# Residue replacements in a nanobody modelled against a putative Nocardia transcriptional regulator

The starting design is a 117-residue nanobody (VHH) that sits against a largely helical surface of a putative transcriptional regulator from Nocardia. The target sequence may represent one domain of that protein.

Target: MDFVNQRVSENAATPFTTVMARVAAAEMAVLDLLARVPWLTVTQLAAEIELDQWVVRWAVIRLGTQRLIERRGGPDTDAWRITWRGKAFLKQIARDLEPRGRT

Starting design: QVQLQESGGGLVQPGGSLRLSCAASGSISDEDFVGWYRQAPGKQREPVAISFSPEFPAYAEPVKGRFTISRDNAQNKVYLQMNSLKPEDTAVYYCWLHVWDTMEESWGQGTQVTVSS

In silico complex, binder last:
Amino acid sequence: MDFVNQRVSENAATPFTTVMARVAAAEMAVLDLLARVPWLTVTQLAAEIELDQWVVRWAVIRLGTQRLIERRGGPDTDAWRITWRGKAFLKQIARDLEPRGRT
Amino acid sequence: QVQLQESGGGLVQPGGSLRLSCAASGSISDEDFVGWYRQAPGKQREPVAISFSPEFPAYAEPVKGRFTISRDNAQNKVYLQMNSLKPEDTAVYYCWLHVWDTMEESWGQGTQVTVSS
Repeated sequence: MDFVNQRVSENAATPFTTVMARVAAAEMAVLDLLARVPWLTVTQLAAEIELDQWVVRWAVIRLGTQRLIERRGGPDTDAWRITWRGKAFLKQIARDLEPRGRT
Repeated sequence: QVQLQESGGGLVQPGGSLRLSCAASGSISDEDFVGWYRQAPGKQREPVAISFSPEFPAYAEPVKGRFTISRDNAQNKVYLQMNSLKPEDTAVYYCWLHVWDTMEESWGQGTQVTVSS
């Protein structure tokens, strides 16, 4: 009984802080991708970014609440695009993190 | 909006177990987030356990290894198995649901859990 050399954590459960860190990283990856390619589903986003779908779903919820991305057509559709606010947000973040020396 | 109703709370001795149940008035799907929060007297409501998918639960540090969240989407129910209960677990426990399709969340009215000799 050698489970991939004991890669299973000694804790059977994942703490919330680990989840929040993954979601924060996913938010930026989703926003960057949608700035280049509109109308992607959670499945497509998750595959391209190489994250679990539930991580991407929570990231999409948080970005959508901030109106940085939007869903096509309503609740039965899972296709998303970046909004003008989302594009402006990315530009502002780029300025804040890398001032003038990198324009 | 989906309505949530908790049951299974009560008085239990330290080291005991309880199983909380939450009945939802609407469908729960694999894309929905379901969970349990708790609020002790004088404290803010805090997350205890969240099922982000049927295969991925996450827990607050104080309950890790003692509590297990599960869901039964076919019966629109969510459960919290609480083992090795401690006086610090005394709180009102609330069921929580975030519906992916509508982006709406719902809260139950809460069930009291008291761990005391």

All structures and effects described here come from computation, and none was measured. Numbering is sequential along each chain and follows no antibody scheme. Residues belong to the binder unless assigned to the target.

CDR2 and the adjoining framework surround target Phe16 and reach target Val19, Trp54 and Trp58. CDR1 meets the helix bearing target Arg57, while CDR3 covers target Ile61 and extends to the strand residues Arg71 and Trp80 of the target. Each step modifies the template, meaning the best design so far, and is compared with it.

## Step 1: Tyr59→Phe/Trp100→Tyr

Tyr59→Phe/Trp100→Tyr gives a much poorer predicted binder. In the template, CDR2 Tyr59 touches target Ala13 and forms backbone hydrogen bonds with target Thr14 and Phe16, while CDR3 Trp100 lies against target Val42, Arg57, Val60, Ile61 and Asp78. The variant cannot be placed reliably, and the loss of the hydroxyl cannot be separated from that of the indole.

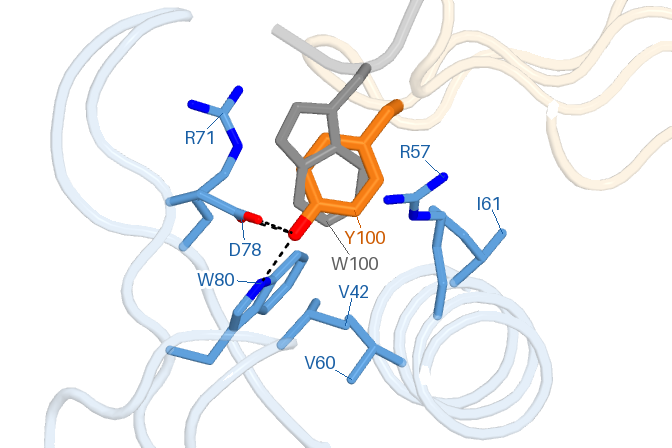
Trp100→Tyr near target Val42, Arg57, Val60 and Ile61, with the old side chain gray, the new one orange and target residues blue. In every panel, a dashed line is a polar contact in that particular model; the discussion ignores those that don't recur across predictions.

## Step 2: Ile50→Ala/Phe52→Ser

With Ile50→Ala/Phe52→Ser, the design is a far poorer predicted binder, and its position is uncertain. Both sites lie in CDR2, where Ile50 contacts target Phe16 and Phe52 contacts target Val19, Trp54 and Trp58. Shrinking both probably leaves this hydrophobic surface poorly covered.

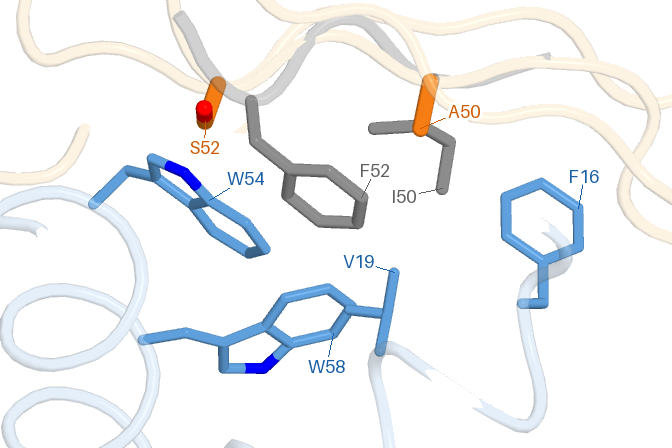
Ile50→Ala/Phe52→Ser, overlaid on the template pose, with target Phe16, Val19, Trp54 and Trp58.

## Step 3: Glu31→Asn/Phe56→Asp

The Glu31→Asn/Phe56→Asp variant is a poorer predicted binder. It removes the CDR1 acid beside target Arg57 and puts a carboxylate where a CDR2 ring meets target Thr14 and Trp54. Either could be costly, but no dependable model of the complex emerges to distinguish them.

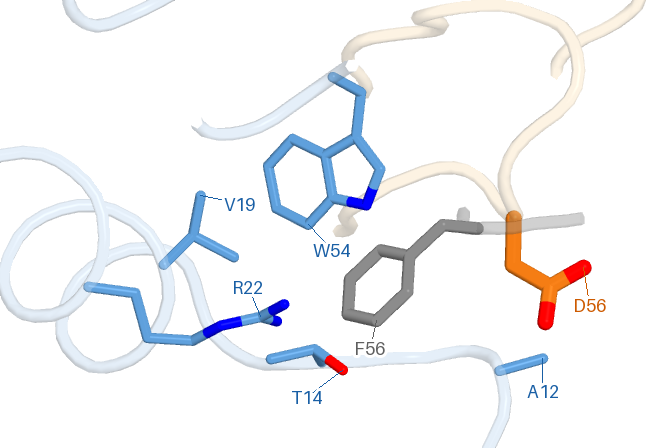
Phe56→Asp with target Thr14, Val19, Arg22 and Trp54.

## Step 4: Glu31→Asp/Pro57→Asn

Glu31→Asp/Pro57→Asn yields a better predicted binder and becomes the template. Glu31 only rests against target Arg57, whereas Asp31 adds a salt bridge and a backbone hydrogen bond to it. In CDR2, Asn57 grazes target Thr14 just as proline does. The charge pair is a plausible source of the gain, although this step does not isolate it.

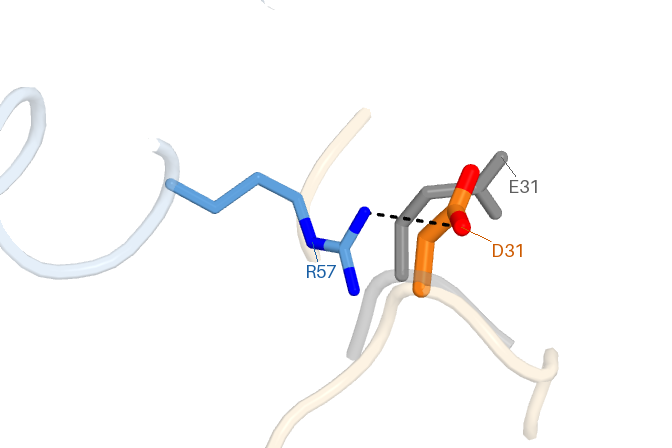
Glu31→Asp beside target Arg57.

## Step 5: Thr102→Glu/Glu104→Pro

A much poorer predicted binder results from Thr102→Glu/Glu104→Pro. Neither original CDR3 residue touches the target consistently, and the variant has no trustworthy placement, so contacts do not explain the result. Proline may restrict the loop's shape, or the relocated charge may be unfavorable.

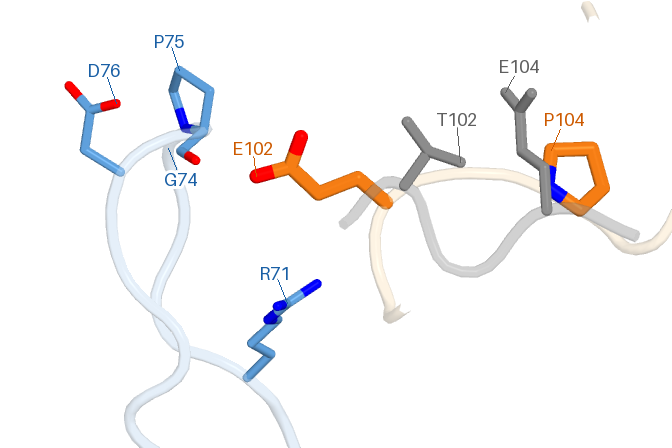
Thr102→Glu/Glu104→Pro, overlaid on the template pose, with target Arg71, Gly74, Pro75 and Asp76.

## Step 6: Asp31→Pro

Asp31→Pro makes the design a far poorer predicted binder. The salt bridge and backbone hydrogen bond to target Arg57 disappear, leaving only a glancing contact. Proline has no charge and constrains the backbone, either of which could disrupt the fit of CDR1 to the arginine.

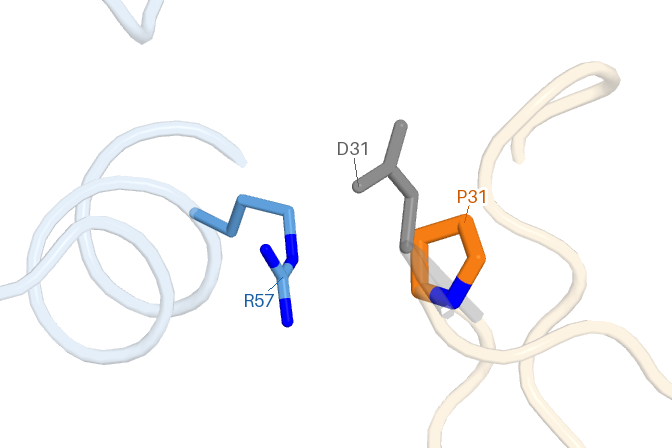
Asp31→Pro beside target Arg57.

## Step 7: Phe52→Ile/Ser53→Ala

The design carrying Phe52→Ile/Ser53→Ala is a markedly poorer predicted binder, with an unresolved binding mode. Isoleucine is hydrophobic but lacks the flat ring that Phe52 presents to target Val19, Trp54 and Trp58, so shape may matter here. Ser53 only brushes target Trp54, though its replacement could also contribute.

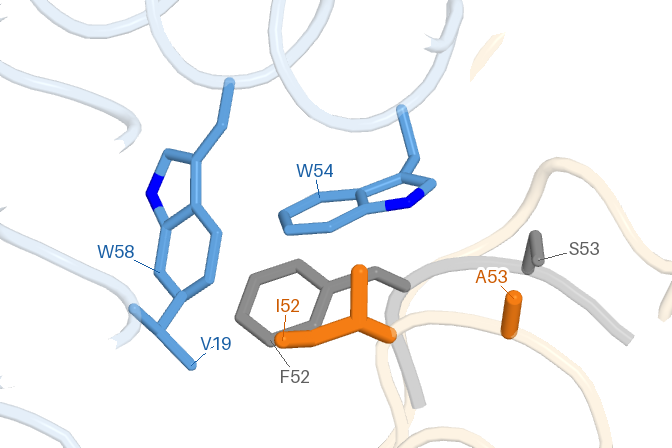
Phe52→Ile/Ser53→Ala with target Val19, Trp54 and Trp58.

## Step 8: Ile50→Arg

Ile50→Arg produces a much poorer predicted binder, which cannot be positioned with confidence. Ile50 offers a compact nonpolar surface to target Phe16. A long, charged side chain is probably difficult to fit and to solvate there.

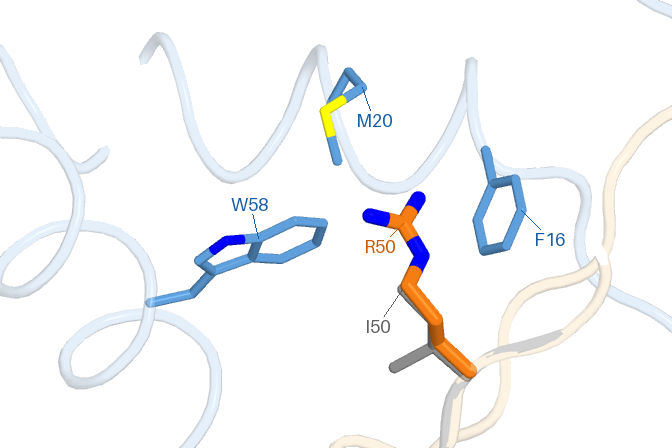
Ile50→Arg, overlaid on the template pose, with target Phe16, Met20 and Trp58.

## Step 9: Ile50→Leu/Trp100→Tyr

Combining Ile50→Leu with Trp100→Tyr gives a far poorer predicted binder of uncertain orientation. Leucine changes the branching next to target Phe16, and tyrosine offers less ring surface to target Val42, Arg57, Val60 and Ile61. Tyr100 is shared with step 1, which casts suspicion on it, but it is accompanied both times.

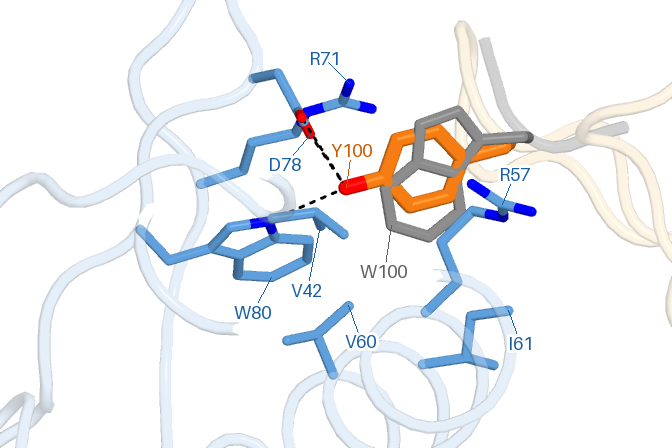
Trp100→Tyr with target Val42, Arg57, Val60 and Ile61.

## Step 10: Phe52→Ser

Phe52→Ser alone is a much poorer predicted binder, and no reliable complex is obtained. This half of step 2 is therefore sufficient for a large loss. A small polar residue presumably cannot replace the ring against target Val19, Trp54 and Trp58.

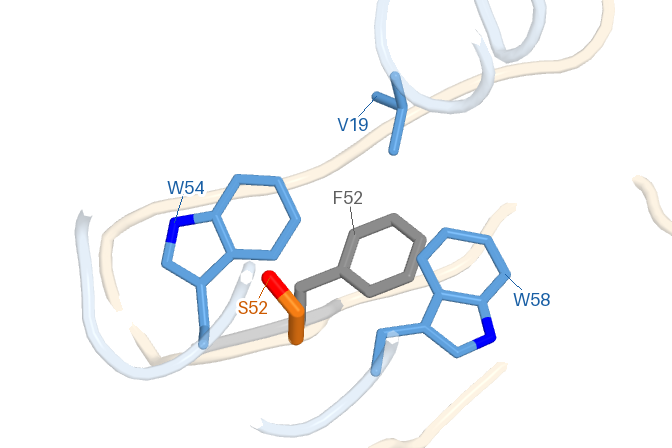
Phe52→Ser, overlaid on the template pose, with target Val19, Trp54 and Trp58.

## Step 11: Ala58→Leu

After Ala58→Leu, the nanobody is a far poorer predicted binder. Ala58 in CDR2 sits against target Phe16, next to the backbone pairing made by Tyr59. The variant's placement is unreliable, but a reasonable inference is that the space accommodates a methyl group and little more.

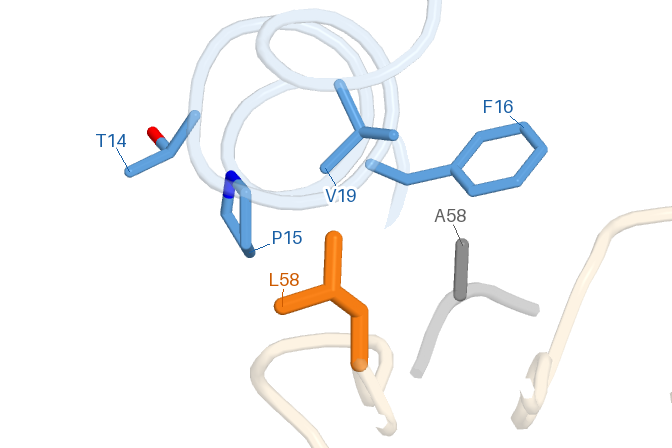
Ala58→Leu with target Thr14, Pro15, Phe16 and Val19.

## Step 12: Trp100→Leu

Trp100→Leu leaves a much poorer predicted binder with no well-defined position on the target. This replacement isolates position 100. The broad indole spans target Val42, Arg57, Val60 and Ile61, and leucine, although hydrophobic, is probably too small to do the same.

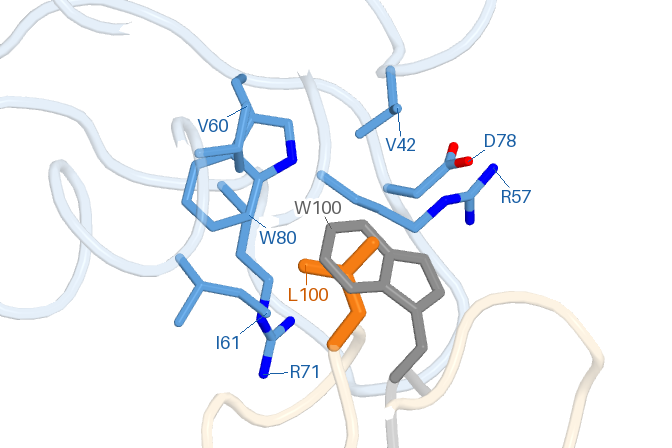
Trp100→Leu with target Val42, Arg57, Val60 and Ile61.

## Step 13: Asp30→Arg/Glu55→Asp

Asp30→Arg/Glu55→Asp is a better predicted binder, and both replacements enter the template. Position 30 in CDR1 only skims target Arg57 before and after, and position 55 in CDR2 has no persistent target contact in either form. Direct contacts do not account for the gain, which might reflect altered net charge or loop conformation.

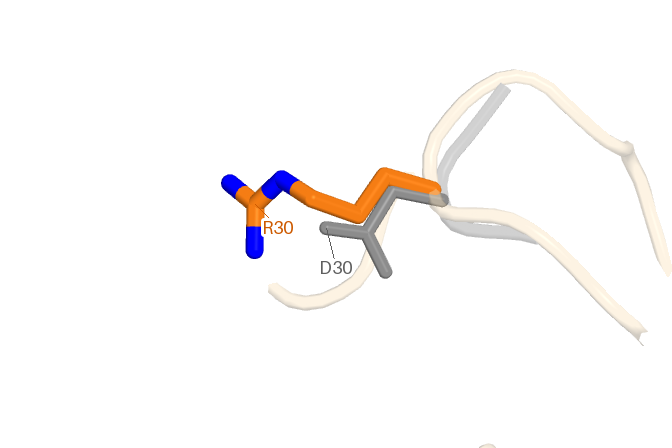
Asp30→Arg, with no target residue near enough to be drawn.

## Step 14: Trp100→Phe/Met103→Leu

The pair Trp100→Phe/Met103→Leu gives a far poorer predicted binder that cannot be placed convincingly. In this template, Trp100 keeps its packing and makes a backbone hydrogen bond to target Arg71, while Met103 contacts target Ile61, Arg71 and Trp80. The result fits a need for the larger ring, though branched leucine may also substitute badly for flexible methionine.

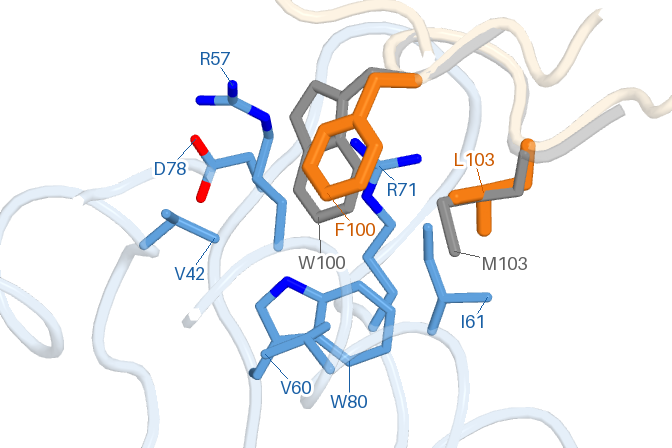
Trp100→Phe/Met103→Leu, overlaid on the template pose, with target Val42, Ile61, Arg71 and Trp80.

## Step 15: Tyr59→Leu/Asp101→Tyr

With Tyr59→Leu/Asp101→Tyr, the result is a much poorer predicted binder. Leu59 preserves the backbone hydrogen bonds to target Thr14 and Phe16, but both it and framework Lys64 lose contact with target Ala13. In CDR3, Tyr101 retains the backbone bond to target Arg71 and removes a like-charge approach to target Asp76. The lost packing may outweigh that relief, although the replacements are not tested separately.

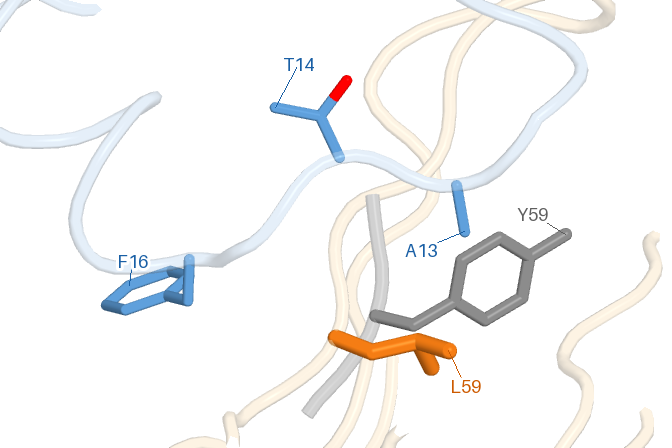
Tyr59→Leu with target Ala13, Thr14 and Phe16.

## Step 16: Asp31→Glu

The reversion Asp31→Glu is a poorer predicted binder. Glutamate keeps the packing and backbone hydrogen bond with target Arg57 but loses the salt bridge. Since the charge is unchanged, the shorter aspartate apparently positions its carboxylate better, which supports a role for Asp31 in step 4.

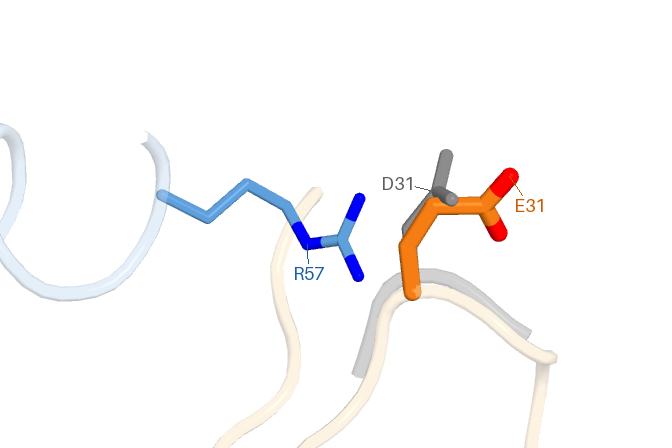
Asp31→Glu beside target Arg57.

## Step 17: Phe52→Gly

Phe52→Gly gives a far poorer predicted binder. Packing against target Val19, Trp54 and Trp58 vanishes, and the nanobody shifts so that the Gly52 backbone hydrogen-bonds to target Arg85. Also lost are the Asp31 backbone bond to target Arg57, the Phe56 contact with target Thr14 and the Ala60 contact with target Phe16. The ring thus appears to anchor the wider interface.

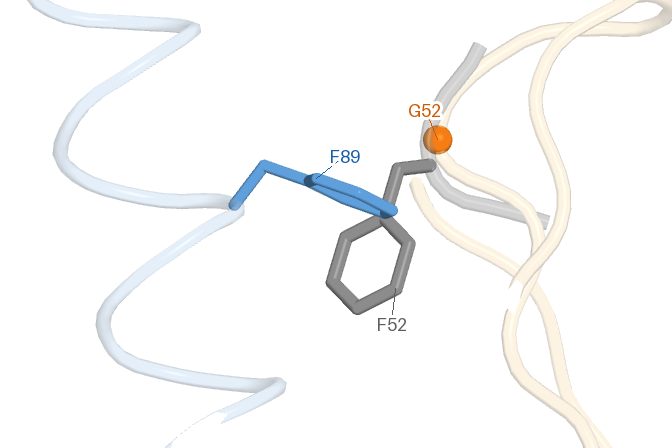
Phe52→Gly near target Phe89, with the template overlaid on the new pose.

## Step 18: His98→Phe

His98→Phe makes a better predicted binder and is adopted as the template. This CDR3 position contacts target Ile61 with either ring, and Ile50 now also reaches target Trp58. Nonpolar phenylalanine probably suits the isoleucine better than polar histidine does, and may let neighboring residues settle closer.

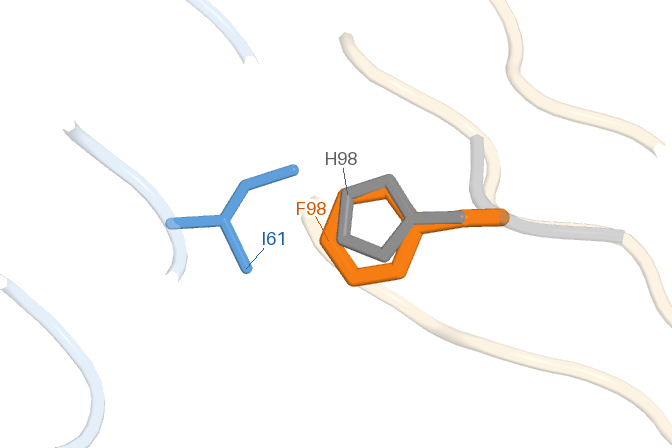
His98→Phe beside target Ile61.

## Step 19: Ser53→Gln/Ala58→Gly

Ser53→Gln/Ala58→Gly results in a much poorer predicted binder. Gln53 maintains the contact that Ser53 makes with target Trp54 in this template. Ala58 fits against target Thr14 and Phe16, whereas Gly58 only grazes these and target Val19. Together with step 11, this suggests that alanine is the fitting size, although an effect of Gln53 is not excluded.

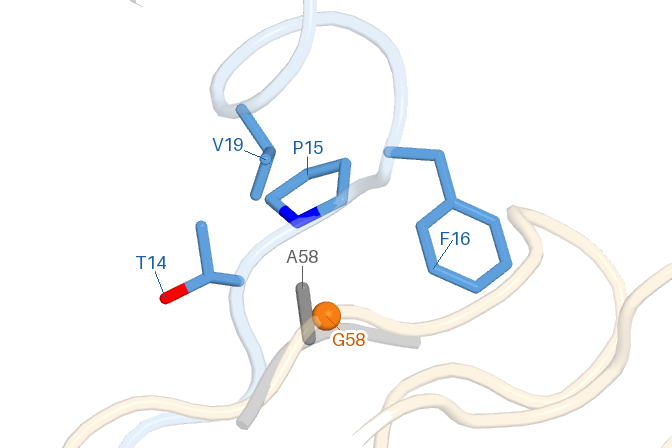
Ala58→Gly with target Thr14, Pro15, Phe16 and Val19.

## Final design and what the target favors

The best design is that of step 18, carrying Asp30→Arg/Glu31→Asp/Glu55→Asp/Pro57→Asn/His98→Phe. It is a far better predicted binder than the starting design, and its interface is modelled with confidence.

Final design: QVQLQESGGGLVQPGGSLRLSCAASGSISRDDFVGWYRQAPGKQREPVAISFSPDFNAYAEPVKGRFTISRDNAQNKVYLQMNSLKPEDTAVYYCWLFVWDTMEESWGQGTQVTVSS

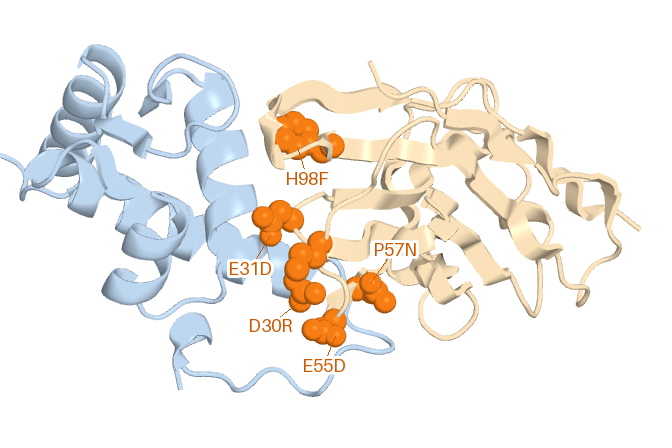
The final complex, with the target pale blue, the binder pale orange and side chains that differ from the start as orange spheres.

The predictions favor a mainly hydrophobic interface built around Phe52, against target Val19, Met20, Trp54 and Trp58, and Trp100, against target Val42, Arg57, Val60 and Ile61. Phenylalanine is preferred to histidine at position 98, beside target Ile61. Around target Phe16, they favor nonpolar Ile50 and small Ala58, while target Arg57 is best matched by the short acid Asp31.

Phe56, Tyr59 and Met103 add packing, and Tyr59 pairs with the target backbone, but these are replaced only in combination, so their individual requirements remain uncertain. Phe33 and Trp96 contact target Trp58 and are untested. The predictions argue against smaller side chains at 52 and 100, arginine at 50, added bulk at 58, and proline or the longer acid at 31.